The target is large ribosomal subunit protein bL17 from an unclassified Elusimicrobiota bacterium.

Target sequence: MKNVKNRKIGRETQHRFSTLRSLSTALIENESIKTTLPKAKELVKYASKIITKAKKGGLANRRLVLRDIKSSLAISKLFGPLSERFKDRPGGYTRIYKLGRRVSDGSEMAIVKLVE

Starting nanobody, numbered sequentially along its chain: QVQLVESGGGLVQAGGSLRLSCAASGRNISNFDMGWFRQAPGKEREIVGAIESIGGITYYADSVRGRVTISRDYAQNTVYLQMNSLKPEDTAVYYCAALEVYGLGGPLDSVVKIYWGQGTQVTVSS

Structure prediction before any mutation:
């Protein structure tokens, strides 16, 4: 039986990548998520690259997107309705709404939305 | 699923006050973080203020801080935005929003589904 607790460095690095991929998938599927401002800023950059690749289409771009987005629903949405929605938009597919700081821990919070 | 109807907008002189109301139906406002957004001509919709369903933590945009207060009346299923010391730059369509939050893996991460009202016009004359 594998003891994942004993591999803190590798597990924490993999967890951070999984978190960003999870947030990106959730953003594509649901078009709006709430998270911390630092994660929101990372997500905006990441999601923009993914959407731009999806708009270009073709097998090469589909393979690149599949490295990061595994959900069949998200993939279908990226290469279908989202590509159509953003076909004439050169960039700026997301918007951040800053929500201020949580009282309990001081985390600065934000909403990330797909535009339109 | 939830219907939001704003009221209380209108024309007001600079320095004046208005109280906006957002009546919700279909679902209880206790199930949502509630917010007020506004959209001026030629600008993107921006937050004005919000109140979390759990804990009642309020948030305000810097441009309105100290001049607005968000509050709730659970019995009337209504959210209010009290705006004081209004300025011409506050002129906008004001939208009520219900923010339905679903947790994700991280403790501070959630999917948010936004239900919008139809908006109410606020015009502040100089």
């Amino acid at each position: 039986m594998k003891n994942v607790k004993n591999r803190k460095i590798g597990r924490e690095t993999q967890h951070r990548f999984s978190t960003l991929r999870s947030l990106s998938t959730a953003l594509i599927e649901n078009e709006s998520i709430k998270t911390t401002l630092p994660k929101a800023k990372e997500l905006v950059k990441y999601a923009s690259k993914i959407i731009t690749k999806a708009k270009k289409g073709g097998l090469a771009n589909r393979r690149l997107v599949l490295r990061d987005i595994k959900s069949s629903l998200a993939i279908s949405k990226l290469f279908g309705p989202l590509s159509e929605r953003f076909k004439d938009r050169p960039g700026g597919y997301t918007r951040i709404y800053k929500l201020g700081r949580r009282v309990s821990d001081g985390s600065e919070m934000a909403i990330v939305k797909l535009v339109e | 699923q939830v219907q939001l109807v704003e009221s209380g907008g209108g024309l007001v002189q600079a320095g004046g006050s208005l109280r906006l109301s957002c009546a919700a139906s279909g679902r209880n406002i206790s199930n949502f973080d509630m917010g007020w957004f506004r959209q001026a001509p030629g600008k993107e919709r921006e937050i004005v203020g919000a109140i979390e369903s759990i804990g009642g933590i309020t948030y305000y945009a810097d441009s309105v801080r100290g001049r607005v207060t968000i509050s709730r009346d659970y019995a009337q299923n209504t959210v209010y935005l009290q705006m004081n010391s209004l300025k011409p730059e506050d002129t906008a369509v004001y939208y009520c929003a219900a923010l339905e939050v679903y947790g994700l893996g991280g403790p501070l991460d959630s999917v948010v589904k936004i239900y919008w009202g139809q908006g109410t016009q606020v015009t502040v004359s100089s």

All structures and outcomes here are computed predictions, and no binding was measured.

The first trial, Ser110Pro in CDR3, gives a poorer predicted binder than the starting design. Proline keeps serine's backbone hydrogen bond with target Lys34 and also rests against that residue. Contacts form elsewhere too, but binder Leu104 leaves target Ala26, and binder Leu108 leaves target Thr36 and Arg102. The rigid ring may distort the loop.

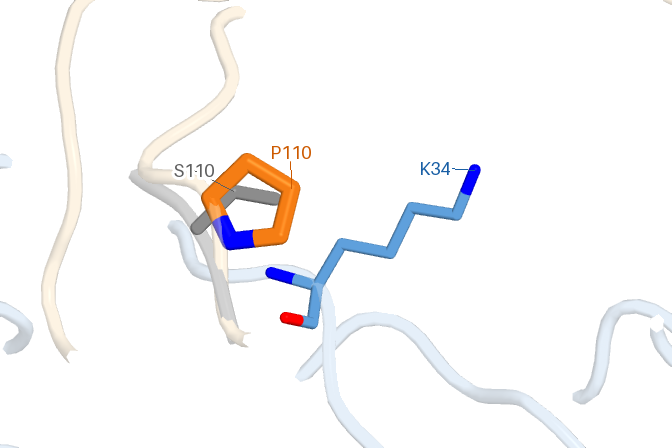
Ser110Pro beside target Lys34, with the old side chain in gray, the new one in orange and target residues in blue. Only one of the repeated predictions is pictured each time, with dashes for its possible hydrogen bonds; only those that persist from model to model count as bonds in the text.

With Asp109Val, also in CDR3, the nanobody is predicted to bind far more weakly. The aspartate touches target Leu23, hydrogen-bonds to Thr35 and forms a salt bridge with Lys39. Valine's side chain can make neither polar interaction and presumably offers little in exchange; the variant cannot be placed reliably on the target.

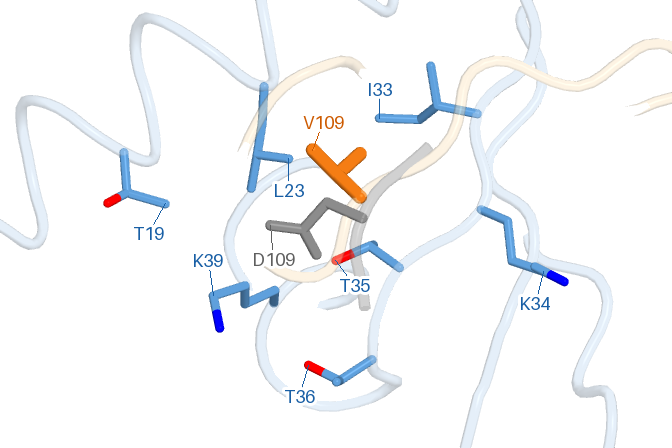
Asp109Val with target Leu23, Thr35 and Lys39.

The CDR3 pair Pro107Arg/Ile114Leu yields a better predicted binder and becomes the running best. Where proline has no lasting contact, arginine forms a salt bridge with target Asp105, although it also approaches the positive Arg102. Leucine settles against target Lys113, which isoleucine only grazes. Binder Tyr59, Leu99 and Trp116 gain contacts as well, and neither mutation can be credited alone.

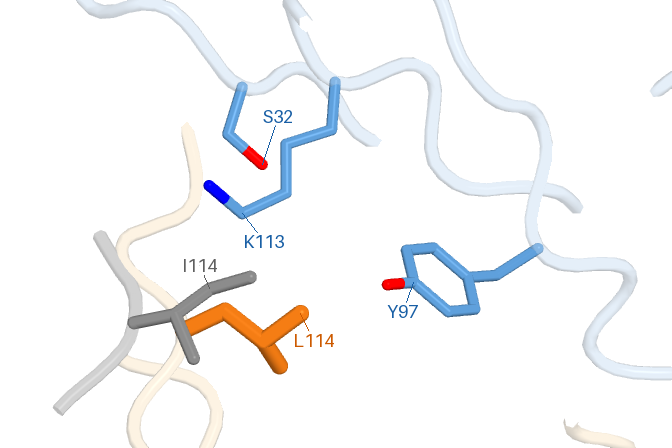
Ile114Leu among target Ser32, Tyr97 and Lys113.

Arg107Lys leaves predicted binding about the same, and arginine stays. Lysine holds no persistent contact, giving up both the salt bridge to target Asp105 and the unfavorable closeness to Arg102. The attraction and repulsion may roughly cancel.

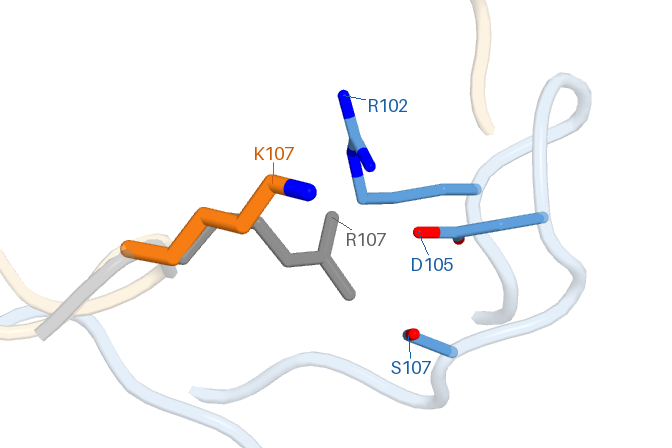
Arg107Lys near target Arg102 and Asp105.

In CDR2, Tyr59Arg is predicted to tighten binding and is carried forward. Tyrosine lies against target Arg101 and Arg102, whereas arginine hydrogen-bonds to the backbone of target Leu99. A long, flexible donor seems to suit this strand, enough to outweigh losses that include the salt bridge from binder Asp33 to target Lys34.

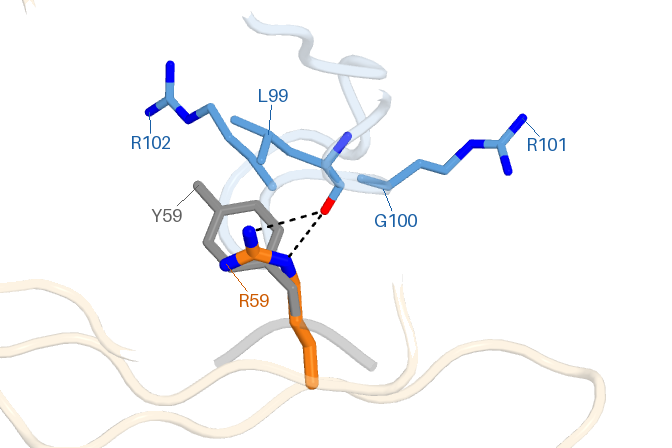
Tyr59Arg beside target Leu99, Gly100, Arg101 and Arg102.

Val111Tyr, in CDR3, makes a much poorer predicted binder. Valine sits against Asn30 on a target helix, while the tyrosine variant has no dependable bound position. The aromatic ring is plausibly too large for the space.

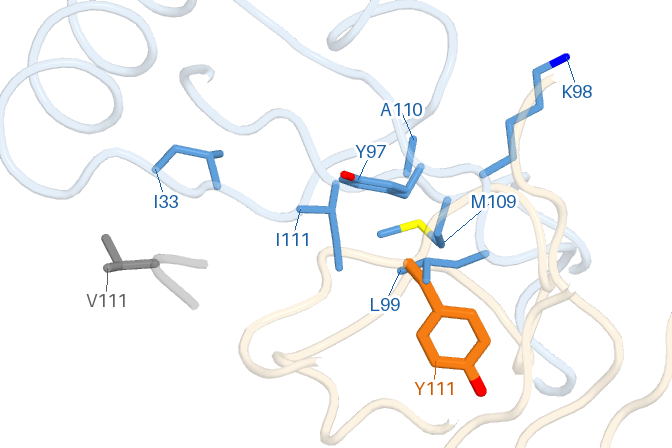
Val111Tyr laid onto the earlier design's pose, with target residues including Ile33, Tyr97 and Ile111.

The CDR3 mutation Leu108Asp produces a better predicted binder and joins the running best. Leucine contacts target Thr36 and Arg102; aspartate keeps Thr36 and forms salt bridges with Lys39 and Arg102, so a negative charge appears to match this basic patch. In this model, neighboring binder Arg107 also hydrogen-bonds through the backbone with target Arg102, lies near its charge and pairs with Asp105.

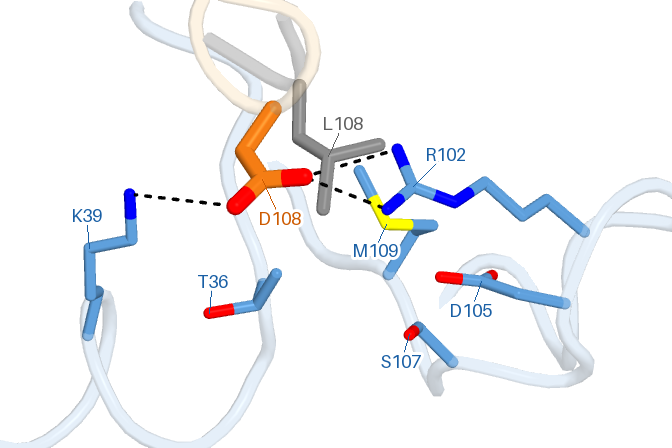
Leu108Asp with target Thr36, Lys39 and Arg102.

Leu99Phe/Asp108Ile, both in CDR3, is predicted to bind much more weakly than the new running best. Phenylalanine keeps leucine's contact with target Ile111 and adds the target's own Leu99, but isoleucine forfeits the salt bridges and only brushes Thr36. The nanobody shifts, and binder Arg59 and Arg107 lose their hydrogen bonds. Losing the charge is a likely cause, though the larger ring may contribute.

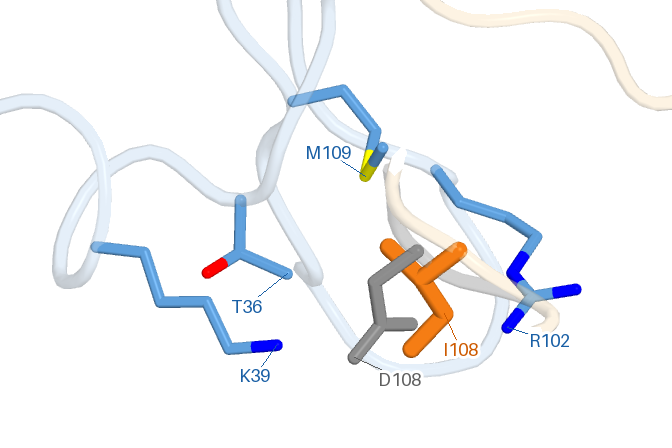
Asp108Ile facing target Thr36, Lys39 and Arg102.

Predicted binding falls sharply with Val112Asp. This CDR3 valine pairs its backbone with that of target Ser32 and nestles among Ser32, Ile33, Lys34 and Ile111. Aspartate retains a hydrogen bond to Ser32 and gains a salt bridge with Lys34, but of the packing only that with Lys34 survives. Binder Arg107 also parts from target Asp105. A charge pair apparently cannot replace the snug nonpolar fit.

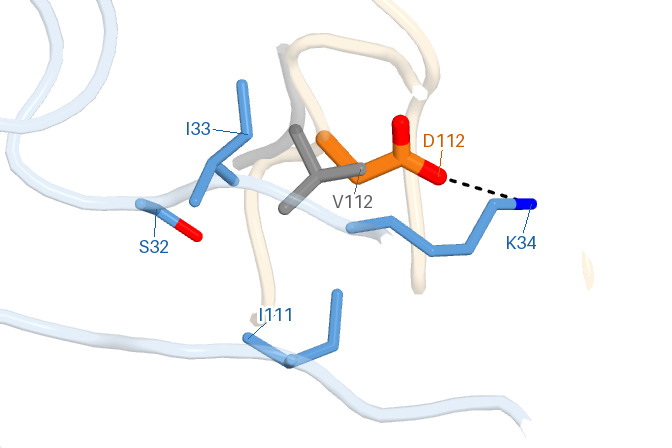
Val112Asp among target Ser32, Ile33, Lys34 and Ile111.

Leu99Met/Arg107Pro is a poorer predicted binder. Methionine touches target Ile111 as leucine does. Proline preserves the backbone hydrogen bond with target Arg102 but removes both the nearby like charge and the salt bridge to Asp105. Since lysine earlier lost that bridge at no evident cost, its loss may not be the explanation, and either mutation could be responsible.

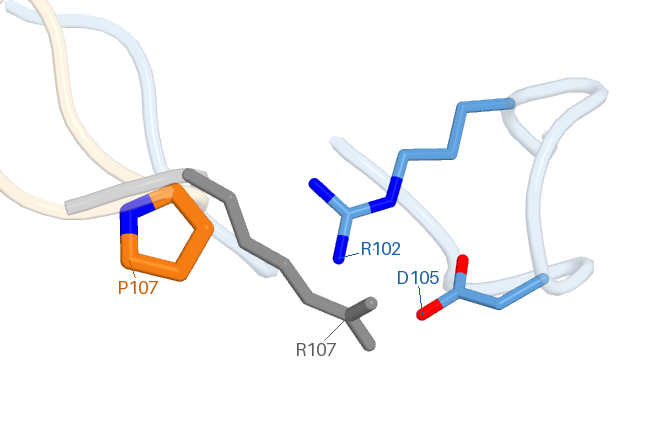
Arg107Pro beside target Arg102 and Asp105.

Leu114Val is predicted to weaken binding. In the running best, leucine spans target Tyr97 and Ile111, whereas the shorter valine reaches only Ile111. Binder Arg107 also loses its hydrogen bond with target Arg102. Leucine's reach seems useful for covering this hydrophobic strand surface.

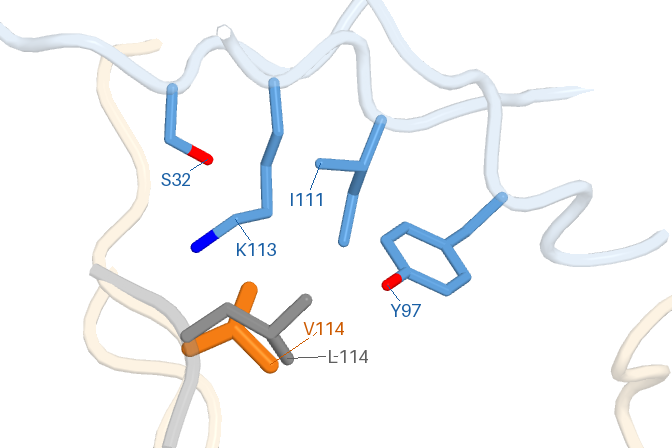
Leu114Val with target Ser32, Tyr97, Ile111 and Lys113.

Asp109Phe is neither a better nor a poorer predicted binder, and aspartate is retained. The polar bonds to target Thr35 and Lys39 give way to a ring lying against Ser22, Leu23, Ala26 and Ile33. As the nanobody shifts, binder Asp108 trades target Thr36 for Thr19 and Thr35, and Arg107 loses its hydrogen bond and salt bridge. Broad packing can apparently make up for the lost charge, as the small valine could not.

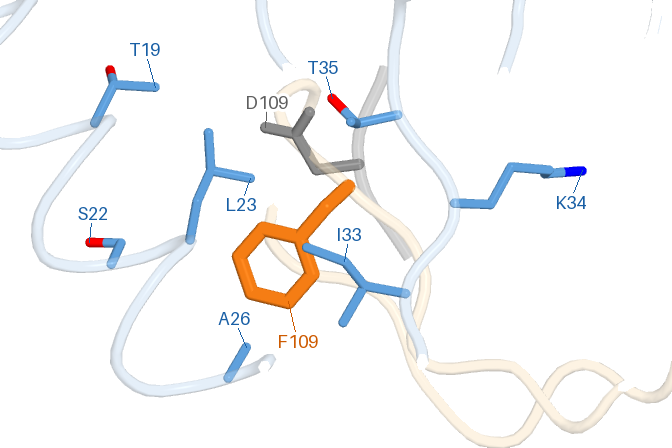
Asp109Phe with target Ser22, Leu23, Ala26, Ile33 and Thr35.

With Leu99Arg, the design is a far poorer predicted binder. Binder Leu99 leans on target Ile111, and the arginine variant finds no convincing placement. A positive charge is probably unwelcome on this nonpolar spot, particularly with target Lys34 nearby.

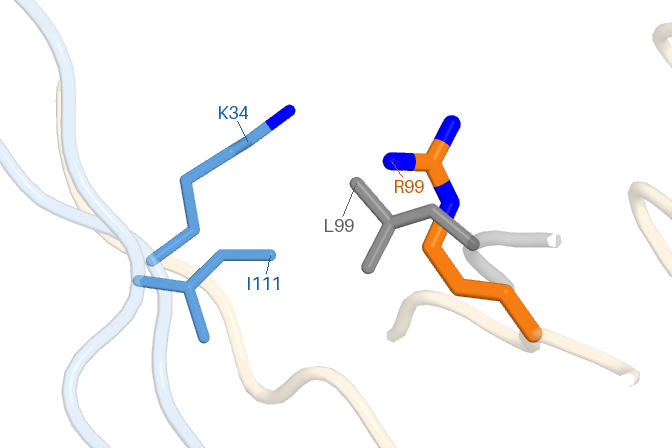
Leu99Arg near target Lys34 and Ile111.

Val112Tyr is predicted to bind far more weakly. Valine's backbone pairing with target Ser32 and its fit against Ile33, Lys34 and Ile111 give way to a complex too uncertain to interpret. Taken with the aspartate result, this suggests a site that needs a side chain both compact and nonpolar.

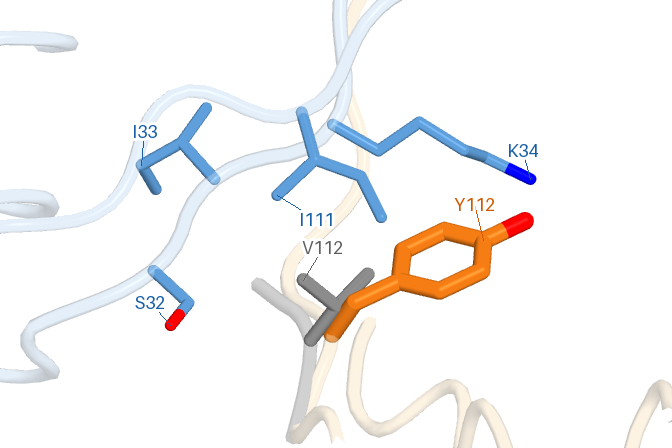
Val112Tyr laid onto the earlier design's pose, with target Ser32, Ile33, Lys34 and Ile111.

Ser110Leu gives a poorer predicted binder. Like proline before it, leucine keeps the backbone hydrogen bond with target Lys34 and adds packing against that residue. No contact is seen to break, so the contacts do not account for the decline.

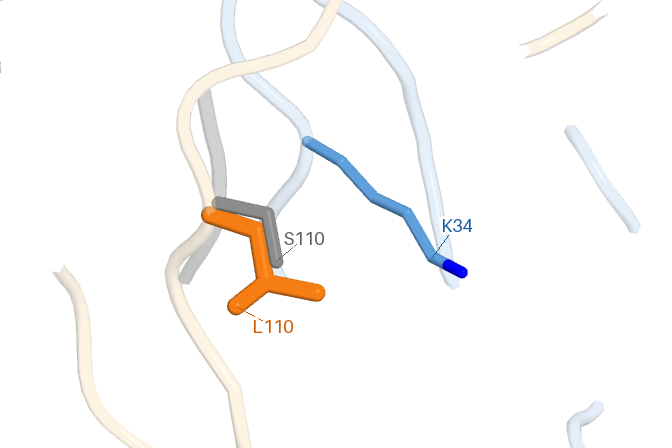
Ser110Leu beside target Lys34.

The Asp108Ala variant is predicted to bind more weakly. Aspartate's contact with target Thr36 and its salt bridges to Lys39 and Arg102 are replaced by glancing touches on Lys34, Thr35, Arg102 and Met109. Binder Arg107 also disengages from target Arg102 and Asp105. This single mutation supports the inference that the carboxylate anchors this part of the loop.

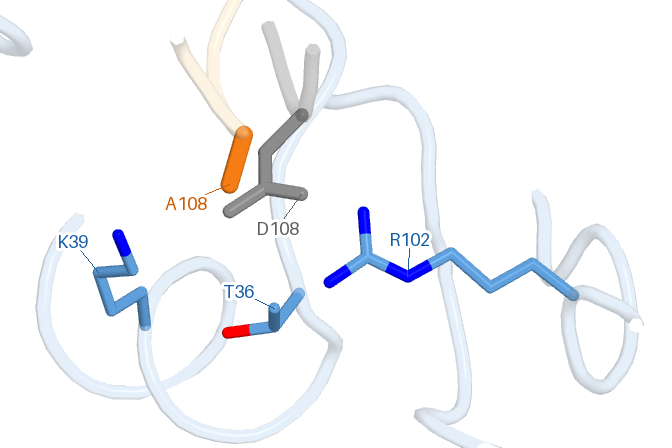
Asp108Ala with target Thr36, Lys39 and Arg102.

Arg59Lys/Ser110Tyr makes no clear difference to predicted binding and is not kept. Lysine reproduces arginine's hydrogen bond to the backbone of target Leu99, while tyrosine maintains the backbone bond with target Lys34 and lies against that residue. Both may be tolerated, or their effects may offset each other.

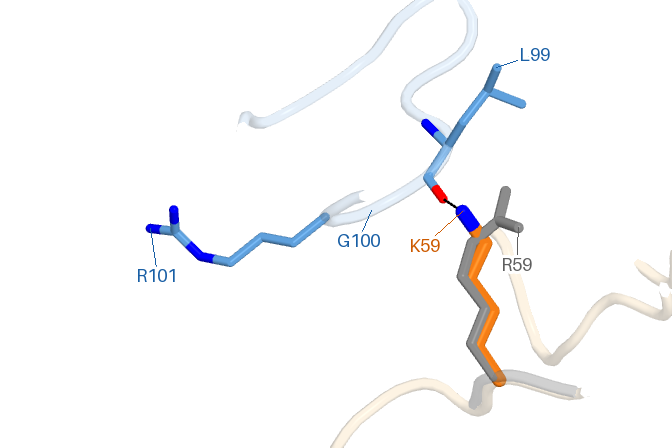
Arg59Lys beside target Leu99, Gly100 and Arg101.

For Arg59Tyr/Val111Pro, predicted binding is much weaker. Tyrosine exchanges the hydrogen bond to target Leu99 for contact with Arg102, undoing an earlier gain. Proline still touches target Asn30, but binder Val112 slips off target Lys34 and Arg107 loses its salt bridge. Proline may strain the segment that pairs with the target strand, though its share of the loss is not isolated.

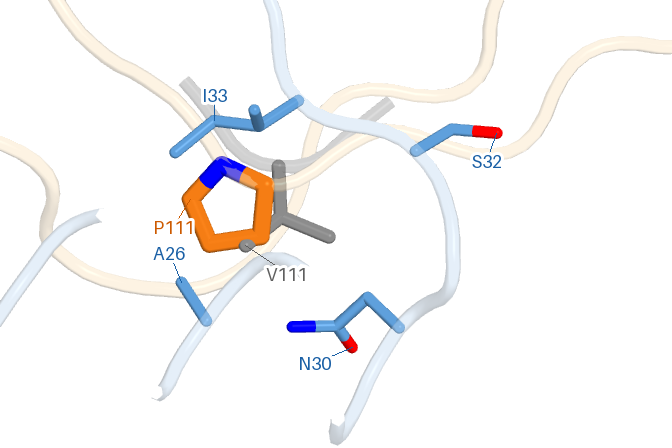
Val111Pro with target Ala26, Asn30, Ser32 and Ile33.

The best design overall carries Tyr59Arg/Pro107Arg/Leu108Asp/Ile114Leu. It is a far better predicted binder than the start, and its interface is modelled with confidence.

Final sequence: QVQLVESGGGLVQAGGSLRLSCAASGRNISNFDMGWFRQAPGKEREIVGAIESIGGITRYADSVRGRVTISRDYAQNTVYLQMNSLKPEDTAVYYCAALEVYGLGGRDDSVVKLYWGQGTQVTVSS

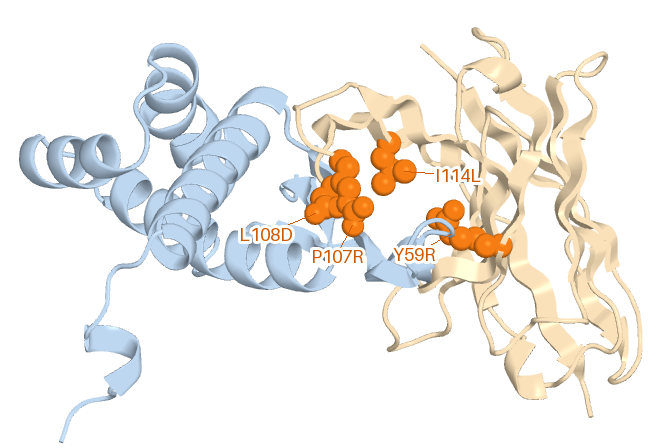
The final complex, with the target in pale blue, the binder in pale orange and the side chains that differ from the start as orange spheres.

Against this target, the predictions favor a CDR3 that pairs its backbone with target Ser32 and Lys34 through binder positions 112 and 110. They favor compact valines at binder 111 and 112, and leucines at 99 and 114 to cover target Ile111 and Tyr97, alongside framework contacts from Phe37, Arg45, Ile47 and Trp116. Binder 108 does best with an aspartate facing target Lys39 and Arg102, while 109 accepts either aspartate or a broadly packing phenylalanine. Binder 59 suits a long donor to the backbone of target Leu99, arginine or possibly lysine. Arginine and lysine fare alike at 107, and nothing tried improves on serine at 110.

The predictions argue against positive charge at binder 99, negative charge at 112, tyrosine at 111 or 112, valine at 109 or 114, and removal of the carboxylate at 108. Proline or leucine at 110 is also best avoided, as is, less certainly, proline at 111.